Researcher: This site on a CMP/dCMP-type deaminase domain-containing protein from Streptomycetaceae poses two chemical problems at once: covering nonpolar side chains and satisfying the polar backbone of a strand and its adjoining loop.

The target sequence is: MIRIAFKRAIKSRCRYKVGAALVSGNRILAASANLVRNNPTVDFMHATFHAEEAVLRKVSNARGVDIYVARVDGRGRPAMAKPCERCQAALRDAGIRRIYFTVDPVTVGKMLVV

The starting antibody Fv is: VH: EVQLVQSGAEVKKPGSSVKVSCKASGGTFNLYAFSWVRQAPGQGLEWMGGIILTFDMINYAQKFQGRVTITADESTSTAYMELSSLRSEDTAVYYCARDNDIRTPRIGSFLSWGQGTLVTVSS VL: NFMLTQPHSVSESPGKTVTISCTRSSGSIGSSYVYWYQQRPGSAPTTVIYRNSNRPSGVPDRFSGSIDSSSNSASLTISGLKTEDEADYYCQSLDYDKYNVVFGGGTKLTVL

How do they meet?

Modeller: Every structure and binding effect here comes from computation rather than experiment. Numbering is sequential along each chain, with binder residues marked VH or VL and unmarked residues belonging to the target.

In CDR-H2, VH F55 lies against a patch including Y68, Y100 and V108, while VH I52 and VH M57 cover V106 and V108. CDR-H3 makes backbone hydrogen bonds with V106, V108 and K110. VL L94 and VL Y99 meet the loop around V106.

Researcher: Suppose someone swaps in VH T104A. Would that be an upgrade for binding?

Modeller: No, a predicted downgrade. This CDR-H3 threonine only grazes T107 and V108, and the alanine variant has no reliable pose, so contacts don't explain the loss. The start remains the working design.

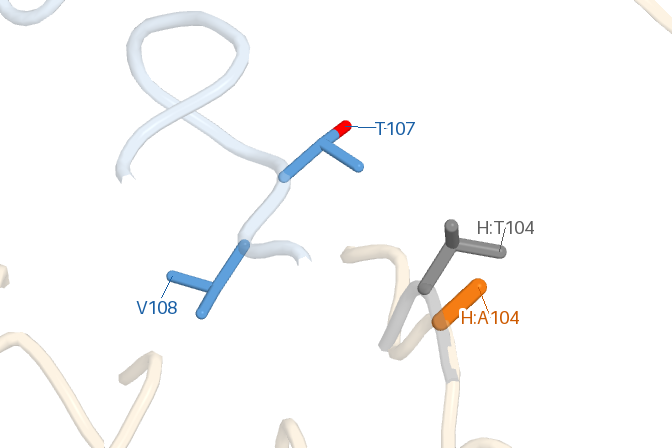
VH T104A is overlaid on the earlier pose, with the old side chain gray, the new one orange and target T107 and V108 blue. The close-ups each come from a single predicted structure, whose polar contacts are dashed; some don't hold up in repeat predictions, and the text doesn't count them.

Researcher: Weaker or stronger: the binder with VH T54V and VH R106G?

Modeller: Far weaker in the prediction, with no dependable pose. VH T54 originally rests against Y68, Y100 and V108, and VH R106 hydrogen-bonds to T107. Valine removes a hydroxyl, while glycine removes a whole side chain and may loosen CDR-H3. Either could be responsible.

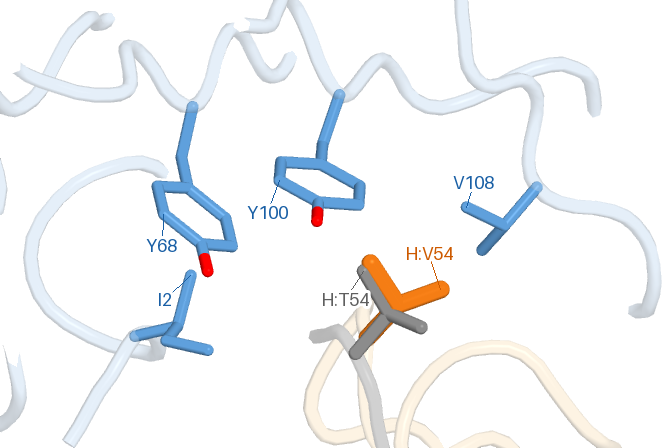
VH T54V is overlaid on the earlier pose beside target I2, Y68, Y100 and V108.

Researcher: Tell me plainly whether VH M57K with VH R106G helps or harms binding.

Modeller: It harms predicted binding severely. VH M57 lies among the nonpolar F6, P78, P105, V106 and V108, where burying lysine's charge would probably be costly. But the arginine that bonds to T107 also goes, and the new pose is uncertain, so I can't divide the blame.

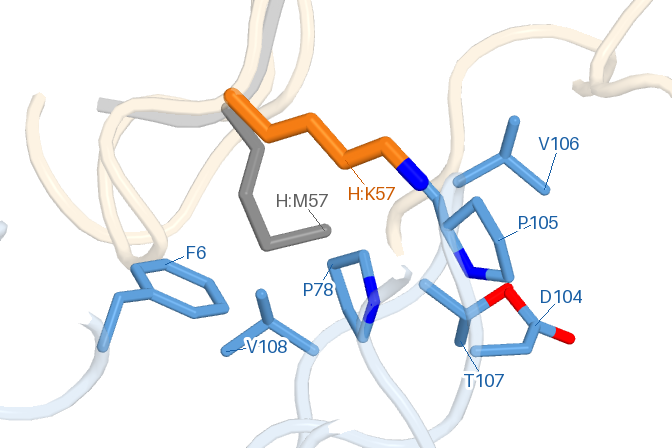
VH M57K is overlaid on the earlier pose near target F6, P78, P105, V106 and V108.

Researcher: What do VH R103V and VH R106G together do to affinity?

Modeller: They sharply reduce predicted affinity, leaving no trustworthy pose. VH R103 bonds to K110 backbone to backbone, which valine could in principle preserve. Every pair containing VH R106G fares badly, making it the common suspect, though none isolates it.

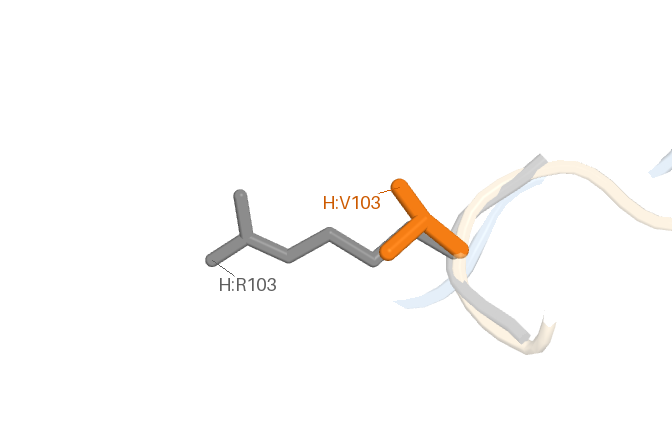
VH R103V is shown with no target residue close enough to draw.

Researcher: Suppose VH I52V goes in. Is that an upgrade?

Modeller: No, a large predicted downgrade. The isoleucine sits against V106, T107 and V108. Valine is just one carbon smaller, which suggests a closely fitted contact, although the variant can't be placed well enough to confirm a gap.

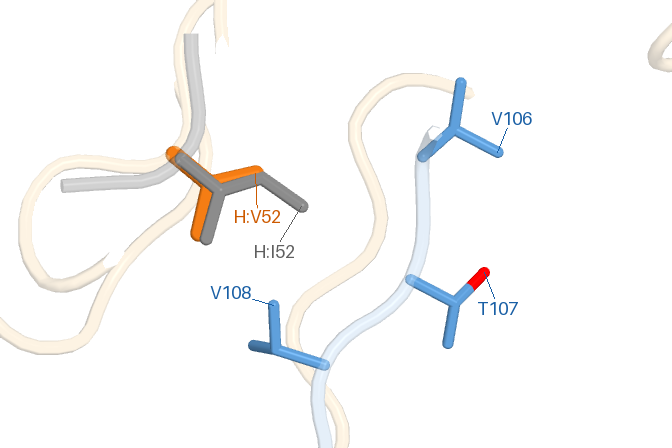
VH I52V is shown beside target V106, T107 and V108.

Researcher: Weaker or stronger with VH T54S and VH D56G?

Modeller: Neither, as modelled. Serine keeps Y68 but loses Y100 and V108, and glycine hardly reaches R3, which the aspartate lies against. VH F55 and VH M57 also lose F6. Those contacts appear dispensable here, or something offsets their loss. The working design is still the start.

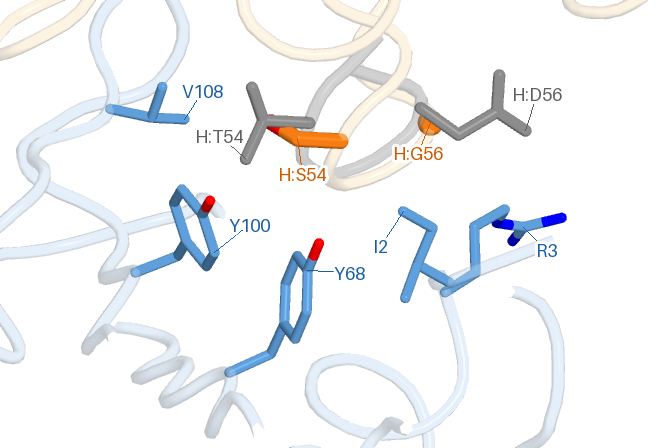
VH T54S and VH D56G are shown with target I2, R3, Y68, Y100 and V108.

Researcher: Tell me whether VH P105M helps or harms.

Modeller: It helps predicted binding and enters the working design. Both proline and methionine touch V108 and share a backbone hydrogen bond with it, so the contacts offer no clear cause. A longer, flexible nonpolar side chain may fit the strand better, or removing proline's ring may relax the binder's backbone.

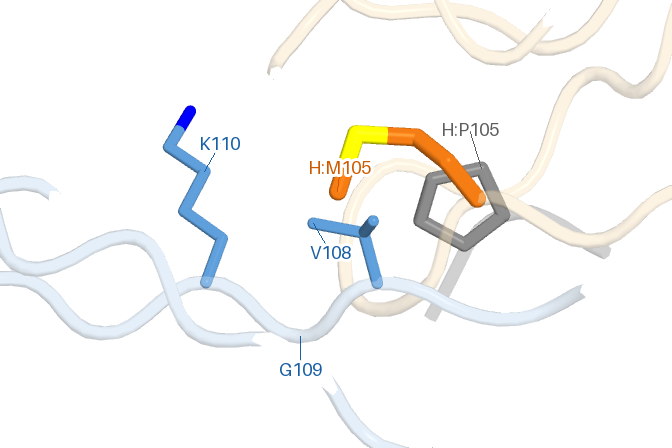
VH P105M is shown beside target V108, G109 and K110.

Researcher: What does VH M57W do to affinity for the target?

Modeller: It reduces computed affinity, so methionine stays. Tryptophan retains P78 and P105 and reaches R77, but gives up F6 and V108. It hydrogen-bonds to the target's P105 backbone while VH N59 loses its own bond there. VH T54 and VH F55 gain I2, apparently too little to compensate for a bulky ring fitting less well.

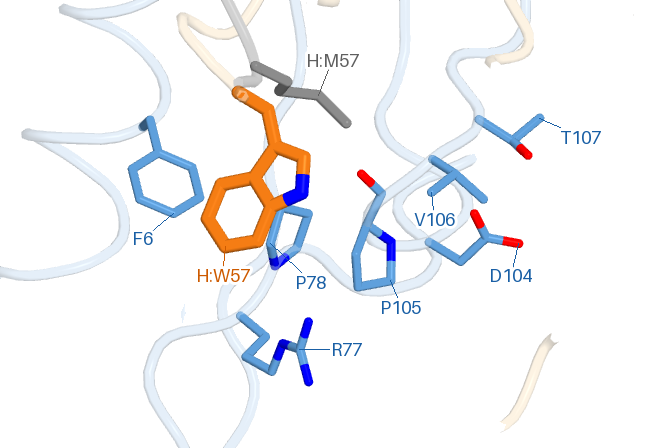
VH M57W is shown near target F6, R77, P78 and P105.

Researcher: Suppose someone swaps in VH I102P. An upgrade?

Modeller: Yes, a predicted upgrade, and it is carried forward. Both residues merely brush K110, but nearby VH T104 now settles against T107. Proline restricts backbone rotation, so the benefit may come indirectly, from holding CDR-H3 in a suitable shape.

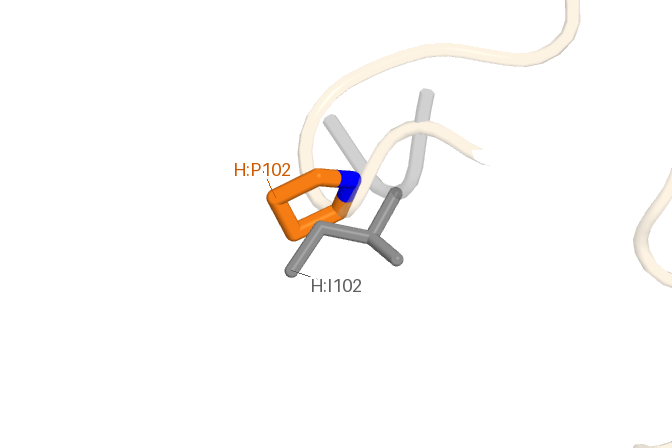
VH I102P is shown with no target residue near enough to draw.

Researcher: Weaker or stronger: the binder with VH N59L?

Modeller: Much weaker, by prediction. Asparagine's amide hydrogen-bonds to the backbone of target P105. Leucine is similar in size, but its side chain cannot make that bond, a plausible cause even though the variant's pose is unresolved. Asparagine stays.

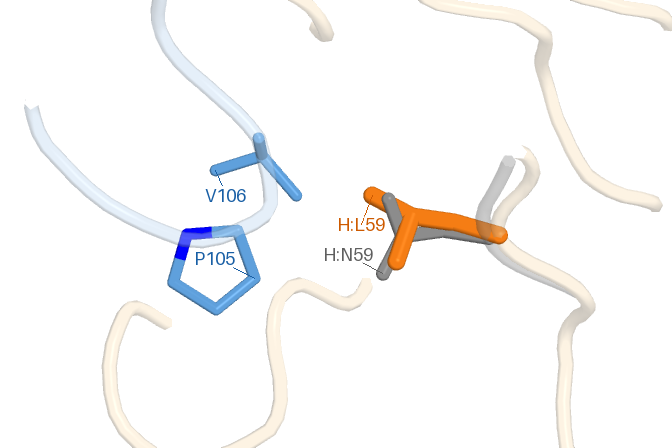
VH N59L is overlaid on the earlier pose beside target P105 and V106.

Researcher: Plainly, does VH M57Y help or harm?

Modeller: It harms modelled binding greatly and is dropped. Tyrosine keeps P78 and P105 and hydrogen-bonds to the D104 backbone, but loses V106 and V108. Elsewhere, VH T54 loses Y68 and VL Y99 loses D104. As with tryptophan, a rigid ring and a new hydrogen bond seem a poor exchange for methionine's adaptable packing.

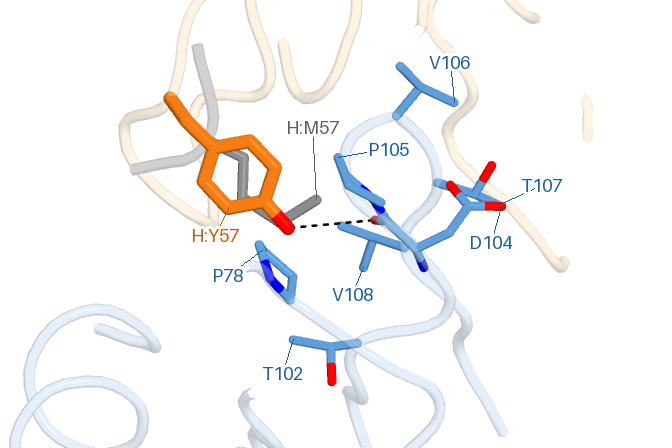
VH M57Y is shown near target P78, D104, P105, V106 and V108.

Researcher: What do VH T54V and VH T104A together do to affinity?

Modeller: They raise predicted affinity, and both join the working design. VH T54 touches Y68 and Y100, whereas valine touches I2 and Y68, neighbors that may suit its nonpolar surface. VH T104 rests on T107, whereas alanine only skims T107 through K110. VH L31 loses a backbone hydrogen bond to K110.

VH T104A alone is unfavorable in the starting design, but here it has a partner substitution and an altered CDR-H3 around it. This trial credits only the pair.

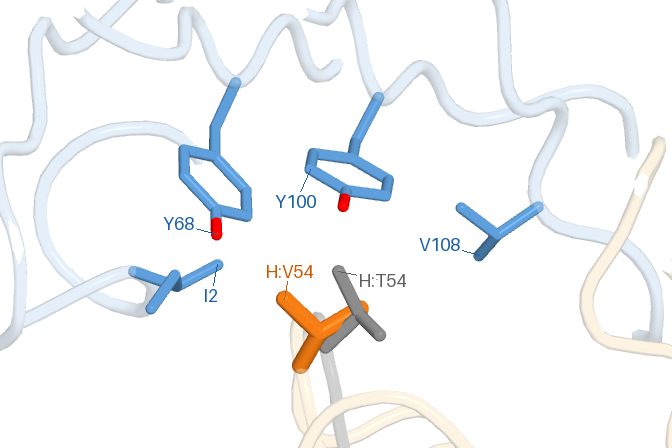
VH T54V is shown with target I2, Y68, Y100 and V108.

Researcher: Suppose VL Y96H goes in. Would binding get an upgrade?

Modeller: No, the prediction is more of a wash. This CDR-L3 tyrosine lies against V106, while histidine makes only glancing contact with D104. Other binder residues also cover V106, which may cushion the loss. Tyrosine stays.

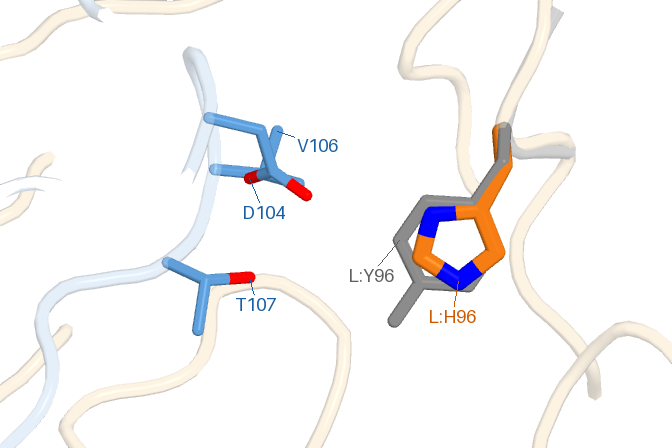
VL Y96H is shown beside target D104, V106 and T107.

Researcher: Weaker or stronger with VH I52T and VH I107F?

Modeller: Far weaker, as computed, and without a credible pose, so both isoleucines stay. VH I52 covers V106 through V108, and threonine is smaller and more polar. VH I107 touches V106 and bonds to its backbone, an arrangement phenylalanine might crowd. The result fits the earlier loss with VH I52V, but either substitution could contribute.

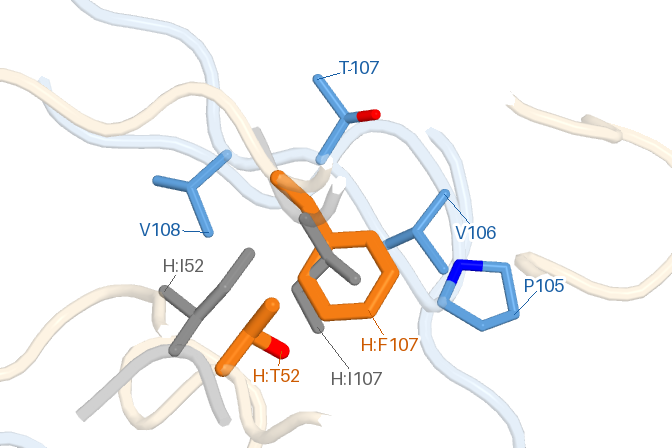
VH I52T and VH I107F are overlaid on the earlier pose beside target P105 through V108.

Researcher: Tell me whether VH I107M with VL Y99F helps or harms.

Modeller: Neither, really, in the prediction, so the pair is set aside. Methionine preserves both the packing and the backbone bond with V106. Phenylalanine, lacking tyrosine's hydroxyl, keeps D104, P105 and V106 but loses R77. VH N59 gains V106 as VH I52 loses it, and VH L31 loses Y100. Coverage of the target loop appears broadly preserved.

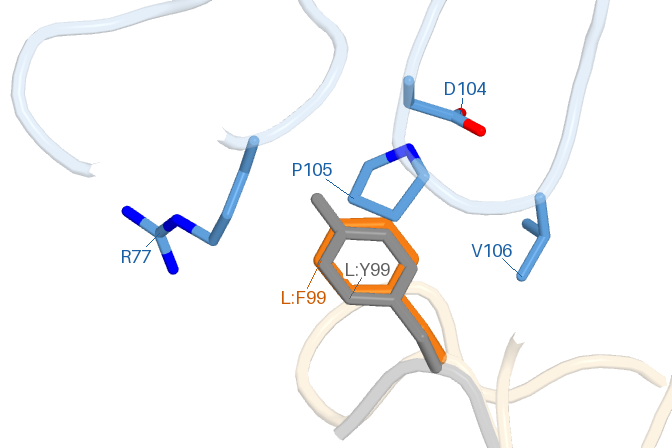
VL Y99F is shown with target R77, D104, P105 and V106.

Researcher: What do VH D101I and VL Y96F do to affinity?

Modeller: They reduce expected affinity steeply and are not kept. In the working design, VH D101 has a backbone hydrogen bond with K110, and VL Y96 touches V106. The variant can't be placed reliably. Since VL Y96 tolerates histidine, I suspect the exchange of charged aspartate for nonpolar isoleucine, but the trial doesn't separate them.

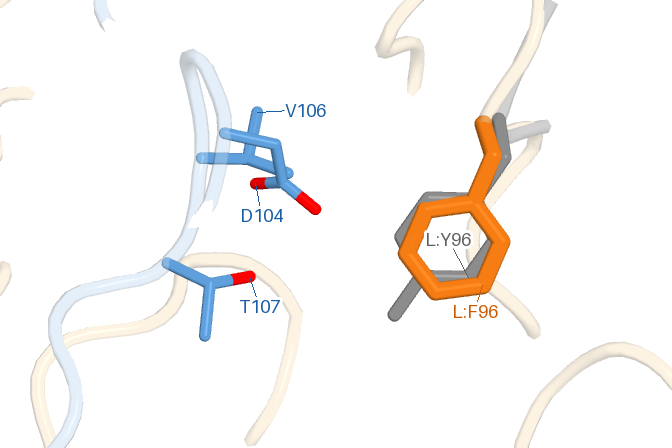
VL Y96F is overlaid on the earlier pose near target D104, V106 and T107.

Researcher: Which design ranks highest overall?

Modeller: The one carrying VH T54V, VH I102P, VH T104A and VH P105M. Its predicted binding is far better than the start's, with moderate confidence in the modelled interface.

Its sequence is: VH: EVQLVQSGAEVKKPGSSVKVSCKASGGTFNLYAFSWVRQAPGQGLEWMGGIILVFDMINYAQKFQGRVTITADESTSTAYMELSSLRSEDTAVYYCARDNDPRAMRIGSFLSWGQGTLVTVSS VL: NFMLTQPHSVSESPGKTVTISCTRSSGSIGSSYVYWYQQRPGSAPTTVIYRNSNRPSGVPDRFSGSIDSSSNSASLTISGLKTEDEADYYCQSLDYDKYNVVFGGGTKLTVL

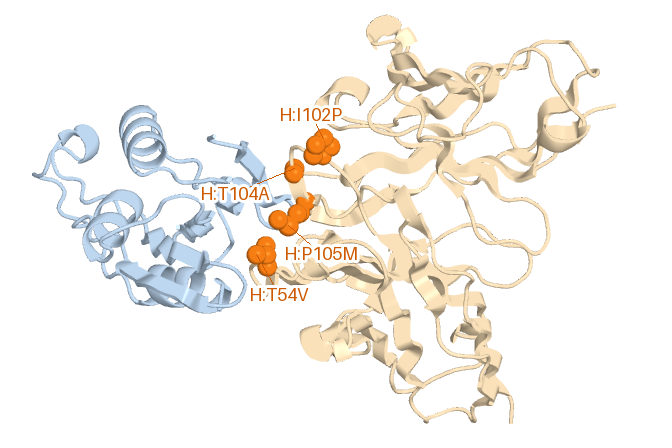
The whole final complex shows the target in pale blue and the binder in pale orange, with side chains that differ from the start as orange spheres.

Researcher: What does this target want from a binder?

Modeller: The predictions favor fitted nonpolar packing beside backbone pairing. In CDR-H2, that means isoleucine at VH 52 over V106 through V108, flexible methionine at VH 57, and asparagine at VH 59 bonding to the target's P105 backbone. Aromatic VH F55 covers the patch around Y68 and Y100, though no trial varies it.

In CDR-H3, the backbones of VH 103, 105 and 107 pair with K110, V108 and V106. The predictions prefer methionine at VH 105 and proline at VH 102 and, in that setting, valine at VH 54 together with alanine at VH 104. Nonpolar isoleucine or methionine at VH 107 and an aromatic ring at VL 99 suit the loop around V106.

They disfavor shortening VH I52, putting large rings at VH 57 and removing the amide at VH 59. Lysine at VH 57, glycine at VH 106 and isoleucine at VH 101 also look risky, although that evidence comes only from paired substitutions.